User: The target is a glutaredoxin family protein from Gammaproteobacteria: MLRVYGIKNCDTVKKSLKWLDKNEVAYEFIDVRQQPLQKETVSGWLQKLPAESLLNKRSTSWRNLSDEQKSVVDANAIAELVAEQPTLFKRPLVESGQAVHCGFNEKLWSERYL
The starting design is a 66-residue minibinder: QYIAELLGFEVIEAIEFDNGKYYYVLYRDGDDLKILFYDAKKNEIDDIDDEDDLEELMREFEEKLQ

Predicted structure:
């Protein structure tokens, strides 16, 4: 059973959920606008993914960060930023057992979950 | 502009940030105006998939063009 974190009005998240439904893959969707992220949850992700794989530098939330905030390399500080502004992480973020991945790729997801 | 050659579409306007590392690019795809993300350091293009970001950016582009 997958745990999928995202924002429901995100096109990539919508595609991801439709793919899971179509292929009958069991999942739980957590809308981070309704269930605020805890810093500890994001810290757990950073133990399994590099920050550059997790951070959504395309977001206007990233653009609006100060130069000091963008220079942060400390995992605890990064986790705090992402928990406060969930658009900073790449969506969807999928927990599959002990593994964590960001983004939707139909070919990779077929290999990974089917 | 260089981005237009990379895309093969008409670039209308761009917004630079992070000292030229990143750009939001407004371009024309047929009858549609679209926005994409460009990473100048990696020379890579990506989509903007957040509706709130797209709305914010479109307003920003409209102000810049006016």
């Amino acid at each position: 059973m997958l745990r999928v974190y995202g924002i429901k009005n995100c096109d990539t998240v919508k595609k991801s959920l439709k793919w899971l439904d179509k292929n009958e893959v069991a999942y739980e969707f957590i809308d981070v606008r309704q269930q605020p992220l805890q810093k500890e949850t994001v810290s757990g992700w950073l133990q399994k993914l590099p920050a550059e794989s997790l951070l959504n530098k395309r977001s206007t939330s990233w653009r609006n960060l100060s130069d000091e905030q963008k220079s942060v390399v400390d995992a605890n500080a990064i986790a705090e930023l992402v928990a406060e502004q969930p658009t900073l992480f790449k969506r969807p973020l999928v927990e599959s057992g002990q593994a964590v991945h960001c983004g939707f790729n139909e070919k990779l997801w077929s290999e990974r979950y089917l | 502009q260089y981005i237009a050659e990379l895309l093969g579409f008409e670039v209308i306007e761009a917004i630079e940030f992070d000292n030229g590392k990143y750009y939001y690019v407004l371009y024309r795809d047929g009858d549609d105006l679209k926005i994409l993300f460009y990473d100048a350091k990696k020379n890579e293009i990506d989509d903007i998939d957040d509706e709130d970001d797209l709305e914010e950016l479109m307003r920003e582009f409209e102000e810049k063009l006016q």
How does it sit on the target?

Reply: The binder's strands lay Phe17, Tyr22, Tyr24 and Phe37 against the target stretch from Lys57 to Arg63, while its second helix covers target Thr60. An acidic run, binder Asp49 to Asp52, forms salt bridges with the target's Arg58, Arg91, Lys14 and Arg33. All structures and outcomes here come from computed predictions, not from measurements of binding.

User: What happens with Y24E and E51D in the first round?

Reply: The variant is expected to be a weaker binder than the start. Binder Tyr24, on the second strand, hydrogen bonds to the backbone of target Arg58, Ser59 and Thr60, while binder Glu51, in the second helix, pairs with target Lys14. The variant cannot be placed reliably; losing the ring may matter, but neither substitution is isolated.

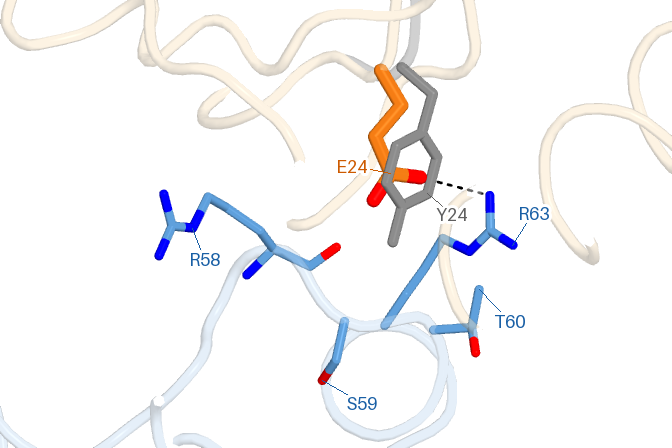
Y24E is shown near target Arg58, Ser59, Thr60 and Arg63, with the old side chain gray, the new one orange and target residues blue. In every panel, a dashed line is a polar contact in that particular model; the description keeps to bonds found in a majority of the models.

User: What about D50E?

Reply: Expected binding is about the same. The binder's loop residue Asp50 pairs with target Arg91, and the longer glutamate also reaches target Arg33. That added salt bridge brings no evident benefit, so the start remains the running best.

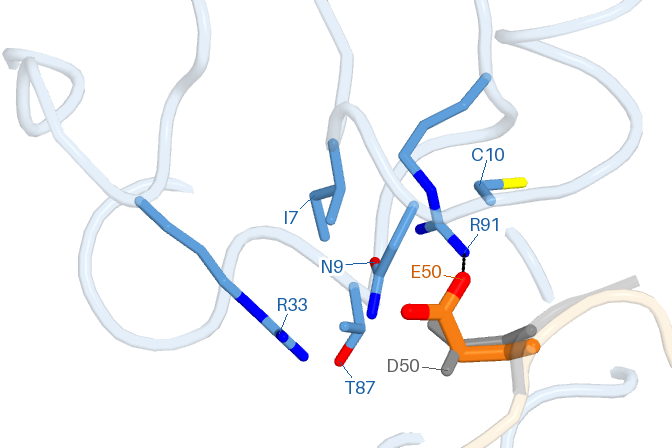
D50E is shown with target Ile7, Asn9, Arg33, Thr87 and Arg91.

User: And D52G?

Reply: This is predicted to be a comparable binder, and it is not kept. Glycine removes the salt bridge between the binder's second helix and target Arg33, suggesting that this pairing is dispensable here.

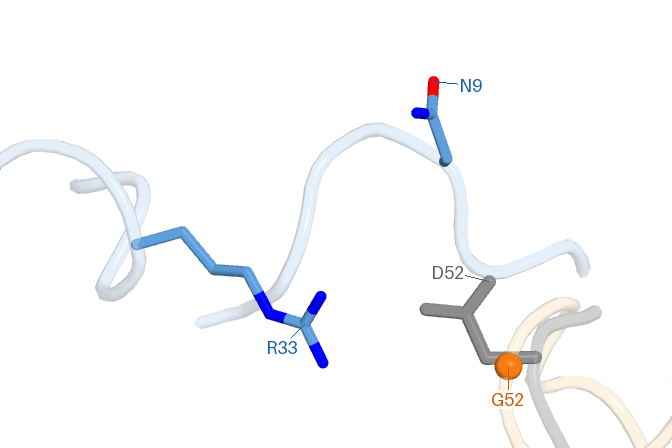
D52G appears beside target Asn9 and Arg33.

User: How do Y22F and I48E fare?

Reply: A weaker binder is expected. On the binder, second-strand Tyr22 rests against target Lys57, and loop residue Ile48 only grazes target Arg58. The pair removes a hydroxyl and swaps a hydrophobic side chain for a charge, but with no dependable model of the complex, the cause stays open.

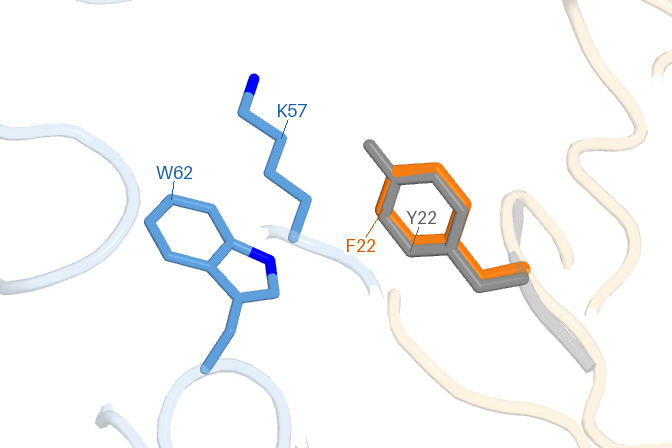
Y22F is drawn with target Lys57 and Trp62.

User: What comes of F17Y with E56Q?

Reply: This design is expected to be a stronger binder and becomes the running best. On the binder's first strand, Tyr17 keeps the ring's contact with target Arg63 and adds a hydrogen bond to the backbone of target Lys57. In the second helix, Gln56 still touches target Thr60 but loses the hydrogen bond to it and the salt bridge to target Arg63.

Binder Phe37 also loses contact with target Lys57, and binder Asp49 its salt bridge to target Arg58. The new hydroxyl may outweigh these losses, though the substitutions are not tested separately.

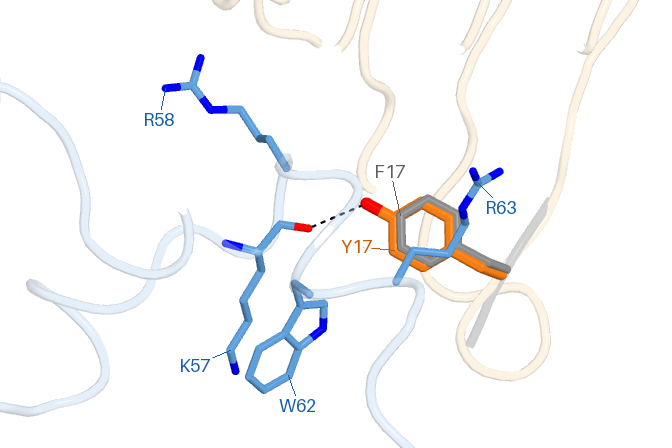
F17Y is shown among target Lys57, Arg58, Trp62 and Arg63.

User: From there, what do Y17R and D46S do?

Reply: They are expected to make a much weaker binder, with no trustworthy placement. The binder gives up the Tyr17 ring and fourth-strand Asp46, which pairs with target Arg58. Adding positive charge and removing negative charge beside this basic stretch could both hurt.

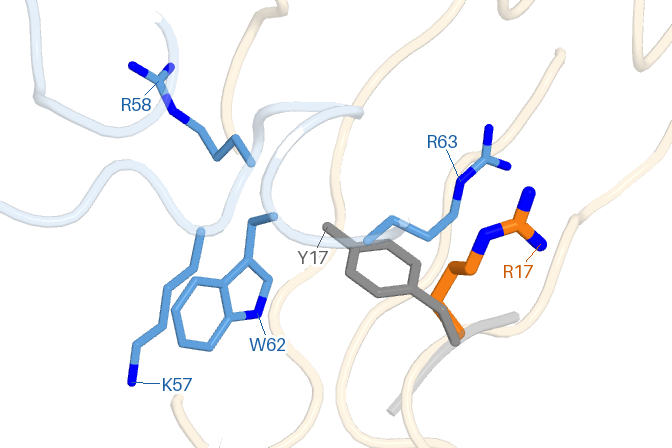
Y17R is overlaid on the earlier design's pose, near target Lys57, Arg58, Trp62 and Arg63.

User: What does D53G do?

Reply: The prediction is a weaker binder. Asp53, in the binder's second helix, hydrogen bonds to both the backbone and side chain of target Thr60. The variant's position is uncertain, but glycine has no side chain for those bonds and may loosen the helix.

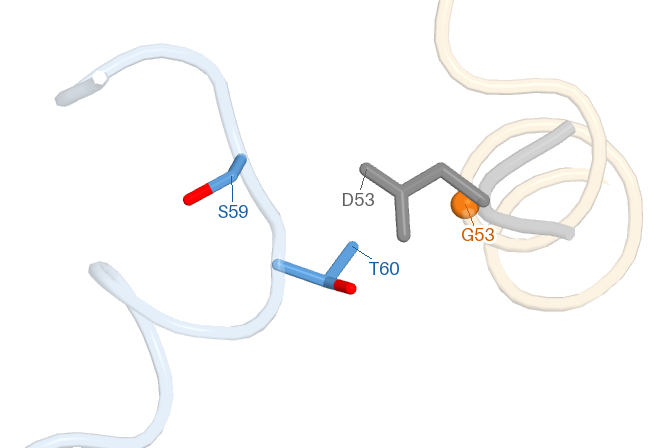
D53G appears next to target Ser59 and Thr60.

User: And L57K?

Reply: A far weaker binder is expected. Binder Leu57, a helical turn further along, also lies against target Thr60. No reliable complex emerges; lysine plausibly spoils a nonpolar contact while bringing positive charge near target Arg63.

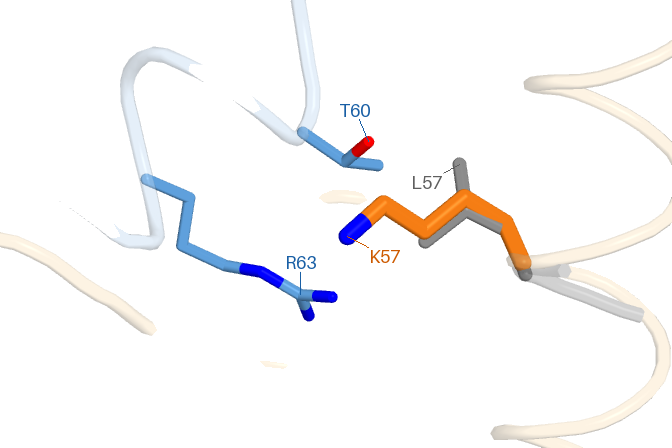
L57K is laid onto the earlier design's pose beside target Thr60 and Arg63.

User: How about F37V plus D52Y?

Reply: Together they give what is expected to be a much weaker binder, without a settled pose. Binder Phe37, on the third strand, leans on target Arg58, and binder Asp52 pairs with target Arg33. Since glycine is tolerated at 52, losing that charge seems an unlikely cause, leaving the smaller valine or the bulky tyrosine as suspects.

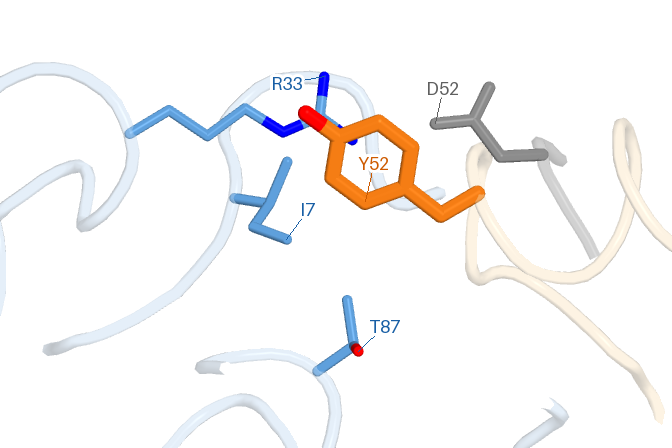
D52Y is drawn with target Ile7, Arg33 and Thr87.

User: What about D52E alone?

Reply: Predicted binding is essentially unchanged. Glutamate preserves the charge and the salt bridge to target Arg33, and the running best retains Asp52.

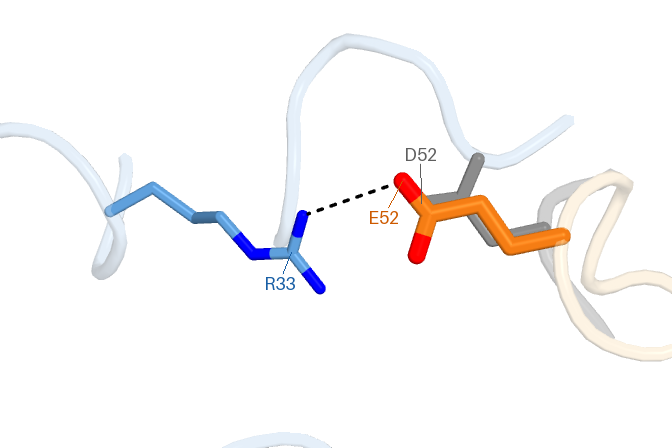
D52E is shown beside target Arg33.

User: What does the round with D50F give?

Reply: It gives an expected stronger binder, which becomes the running best. Binder Phe50 trades the salt bridge with target Arg91 for packing against target Ile7, Asn9 and Thr87. Elsewhere, binder Tyr24 gains packing against target Thr60, binder Asp49 recovers its salt bridge to target Arg58, and binder Asp52 hydrogen bonds to target Asn9. As glutamate at 50 makes little difference, this patch seems to reward surface coverage more than charge pairing.

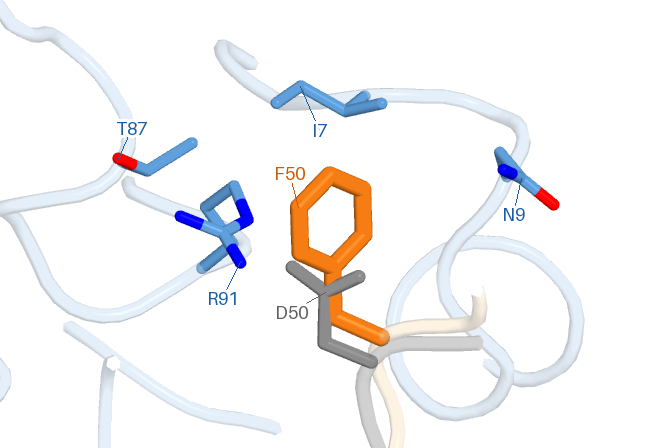
D50F appears among target Ile7, Asn9, Thr87 and Arg91.

User: And E16S?

Reply: The variant is expected to bind about equally well and is not carried forward. At this position on the binder's first strand, neither side chain makes lasting contact with the target.

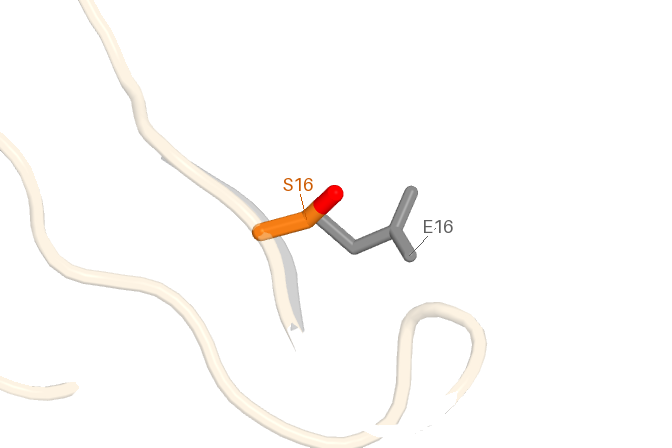
E16S is shown with no target residue close enough to draw.

User: What happens with Y24R?

Reply: It is expected to be a much weaker binder. Besides its hydrogen bonds to the target backbone, binder Tyr24 nestles against target Arg58, Thr60 and Arg63. The variant has no credible placement, and arginine probably fits poorly between those positive charges. The earlier variant containing Glu24 also falls behind, consistent with a need for the ring and its hydroxyl.

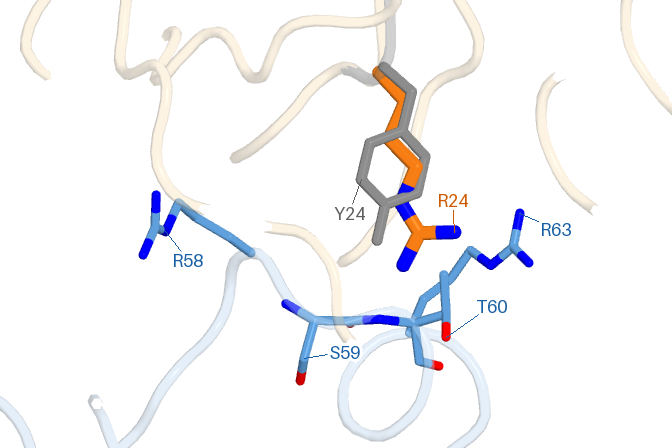
Y24R is superimposed on the earlier design's pose, with target Arg58, Ser59, Thr60 and Arg63.

User: How does F37E fare?

Reply: Here too a far weaker binder is predicted, with its position unresolved. Glutamate could in principle pair with target Arg58, so the result suggests that the broad face of binder Phe37 matters more, either against that arginine or within the binder's own fold.

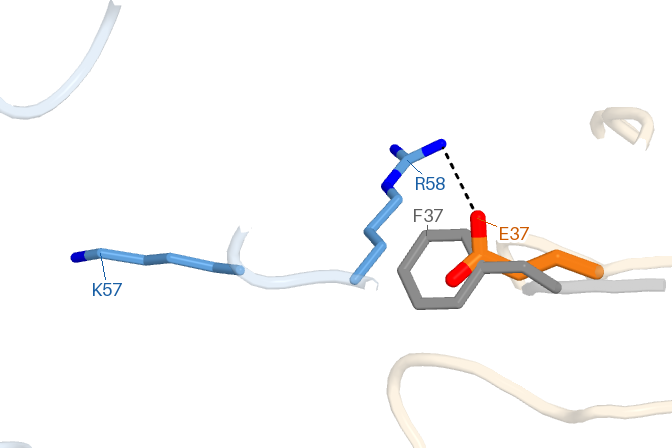
F37E is drawn near target Lys57 and Arg58.

User: What about E51V with L57G?

Reply: The pair is expected to yield a much weaker binder. In the running best, Glu51 touches target Asn9 and Leu57 touches target Thr60. The new contacts cannot be trusted, but both replacements are poorer helix formers. Losing Leu57 is a plausible cause given L57K, though Val51 may contribute.

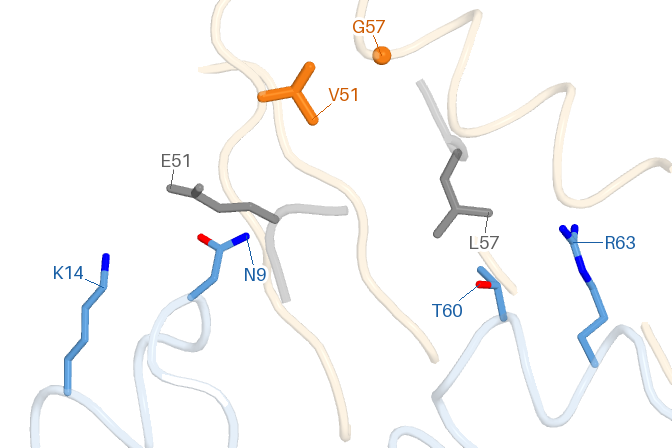
E51V and L57G are overlaid on the earlier design's pose, with target Asn9, Lys14, Thr60 and Arg63.

User: And K42Y with D47N?

Reply: A similar binder is expected, so neither is kept. Both sit in binder loops: Lys42 just brushes target Glu52, and Tyr42 finds no consistent partner. Binder Asn47 retains the backbone hydrogen bond that Asp47 makes to target Arg58, which evidently needs no acidic side chain.

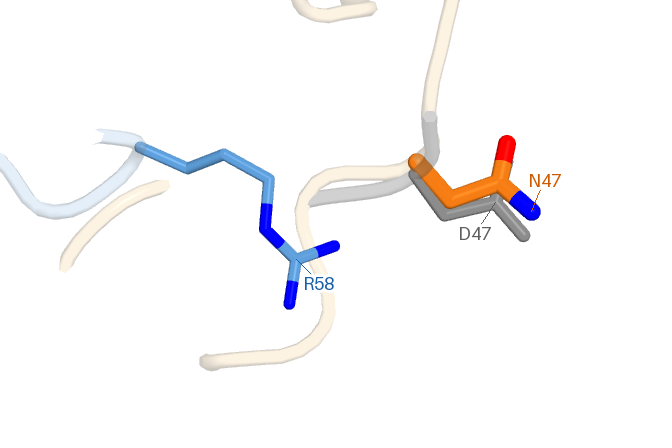
D47N appears beside target Arg58.

User: What comes of Y17E with F50H?

Reply: This variant is expected to be a far weaker binder, and its place on the target is uncertain. Glutamate removes the binder Tyr17 ring that lies against target Arg63, along with the hydroxyl that reaches the backbone of target Lys57. Histidine is smaller and more polar than binder Phe50, so it may cover target Ile7, Asn9 and Thr87 less well. Either substitution, or both, could be responsible.

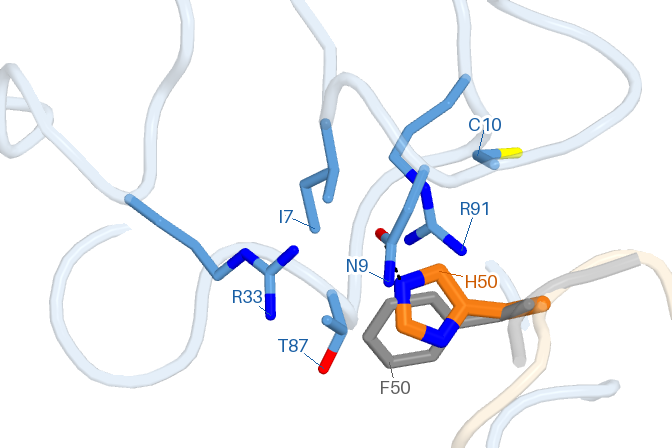
F50H is shown with target Ile7, Asn9, Cys10, Arg33, Thr87 and Arg91.

User: What do Q1N and D47P do?

Reply: The result is expected to be a much stronger binder and becomes the running best. Binder position 1 has no stable target contact before or after, and Pro47 keeps the backbone hydrogen bond to target Arg58. Binder Glu51 gains a backbone-to-backbone hydrogen bond with target Asn9, while binder Asp46 loses its packing and salt bridge with target Arg58. Proline may hold the loop in a favorable shape, but it is not tested alone, and the contacts do not explain so large a gain.

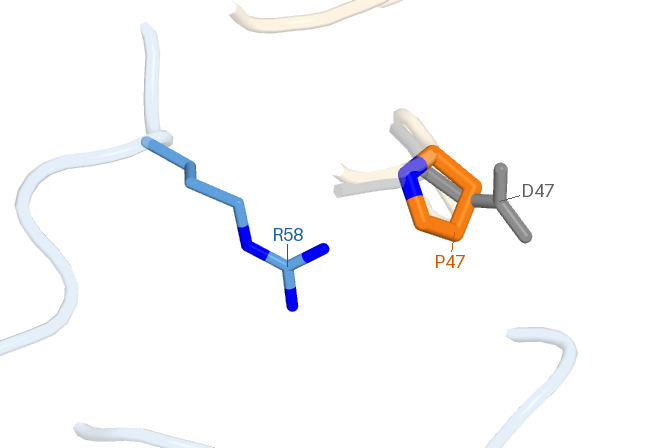
D47P is drawn beside target Arg58.

User: Which design is best overall?

Reply: It is the one carrying Q1N, F17Y, D47P, D50F and E56Q, which has a confidently modelled interface and is expected to be a far stronger binder than the start. Its sequence is: NYIAELLGFEVIEAIEYDNGKYYYVLYRDGDDLKILFYDAKKNEIDPIDFEDDLEQLMREFEEKLQ

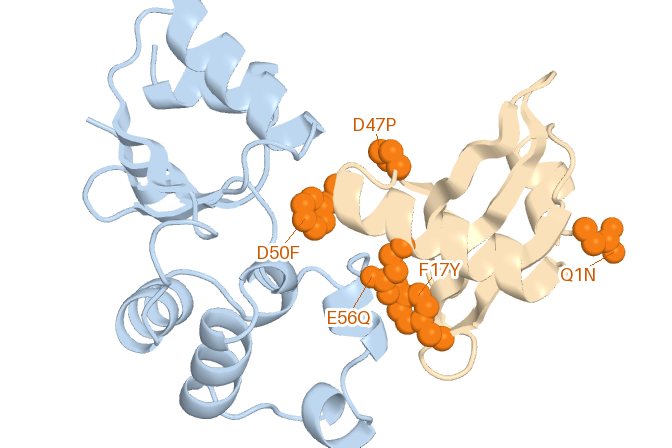
The whole final complex is shown with the target pale blue, the binder pale orange and the side chains that differ from the start as orange spheres.

User: What does this target want from a binder?

Reply: The predictions favor aromatic rings against the target's basic stretch from Lys57 to Arg63: tyrosines at binder positions 17 and 24, whose hydroxyls can reach the target backbone, and phenylalanine at 37. Against target Thr60, they favor the binder's hydrogen-bonding Asp53 and nonpolar Leu57. In the binder loop, they prefer phenylalanine to an acid at 50, covering target Ile7, Asn9 and Thr87, and probably proline at 47.

Binder acids complete the modelled interface, with Asp18, Asp49, Glu51 and Glu60 pairing with target Lys70, Arg58, Lys14 and Arg63 respectively, though none is tested alone. Salt bridges from binder positions 50 and 52 appear to add little. The predictions argue against charged side chains at binder positions 17, 24, 37 and 57, and against glycine at 53 or 57, although the evidence for position 17 and for Gly57 comes only from paired substitutions.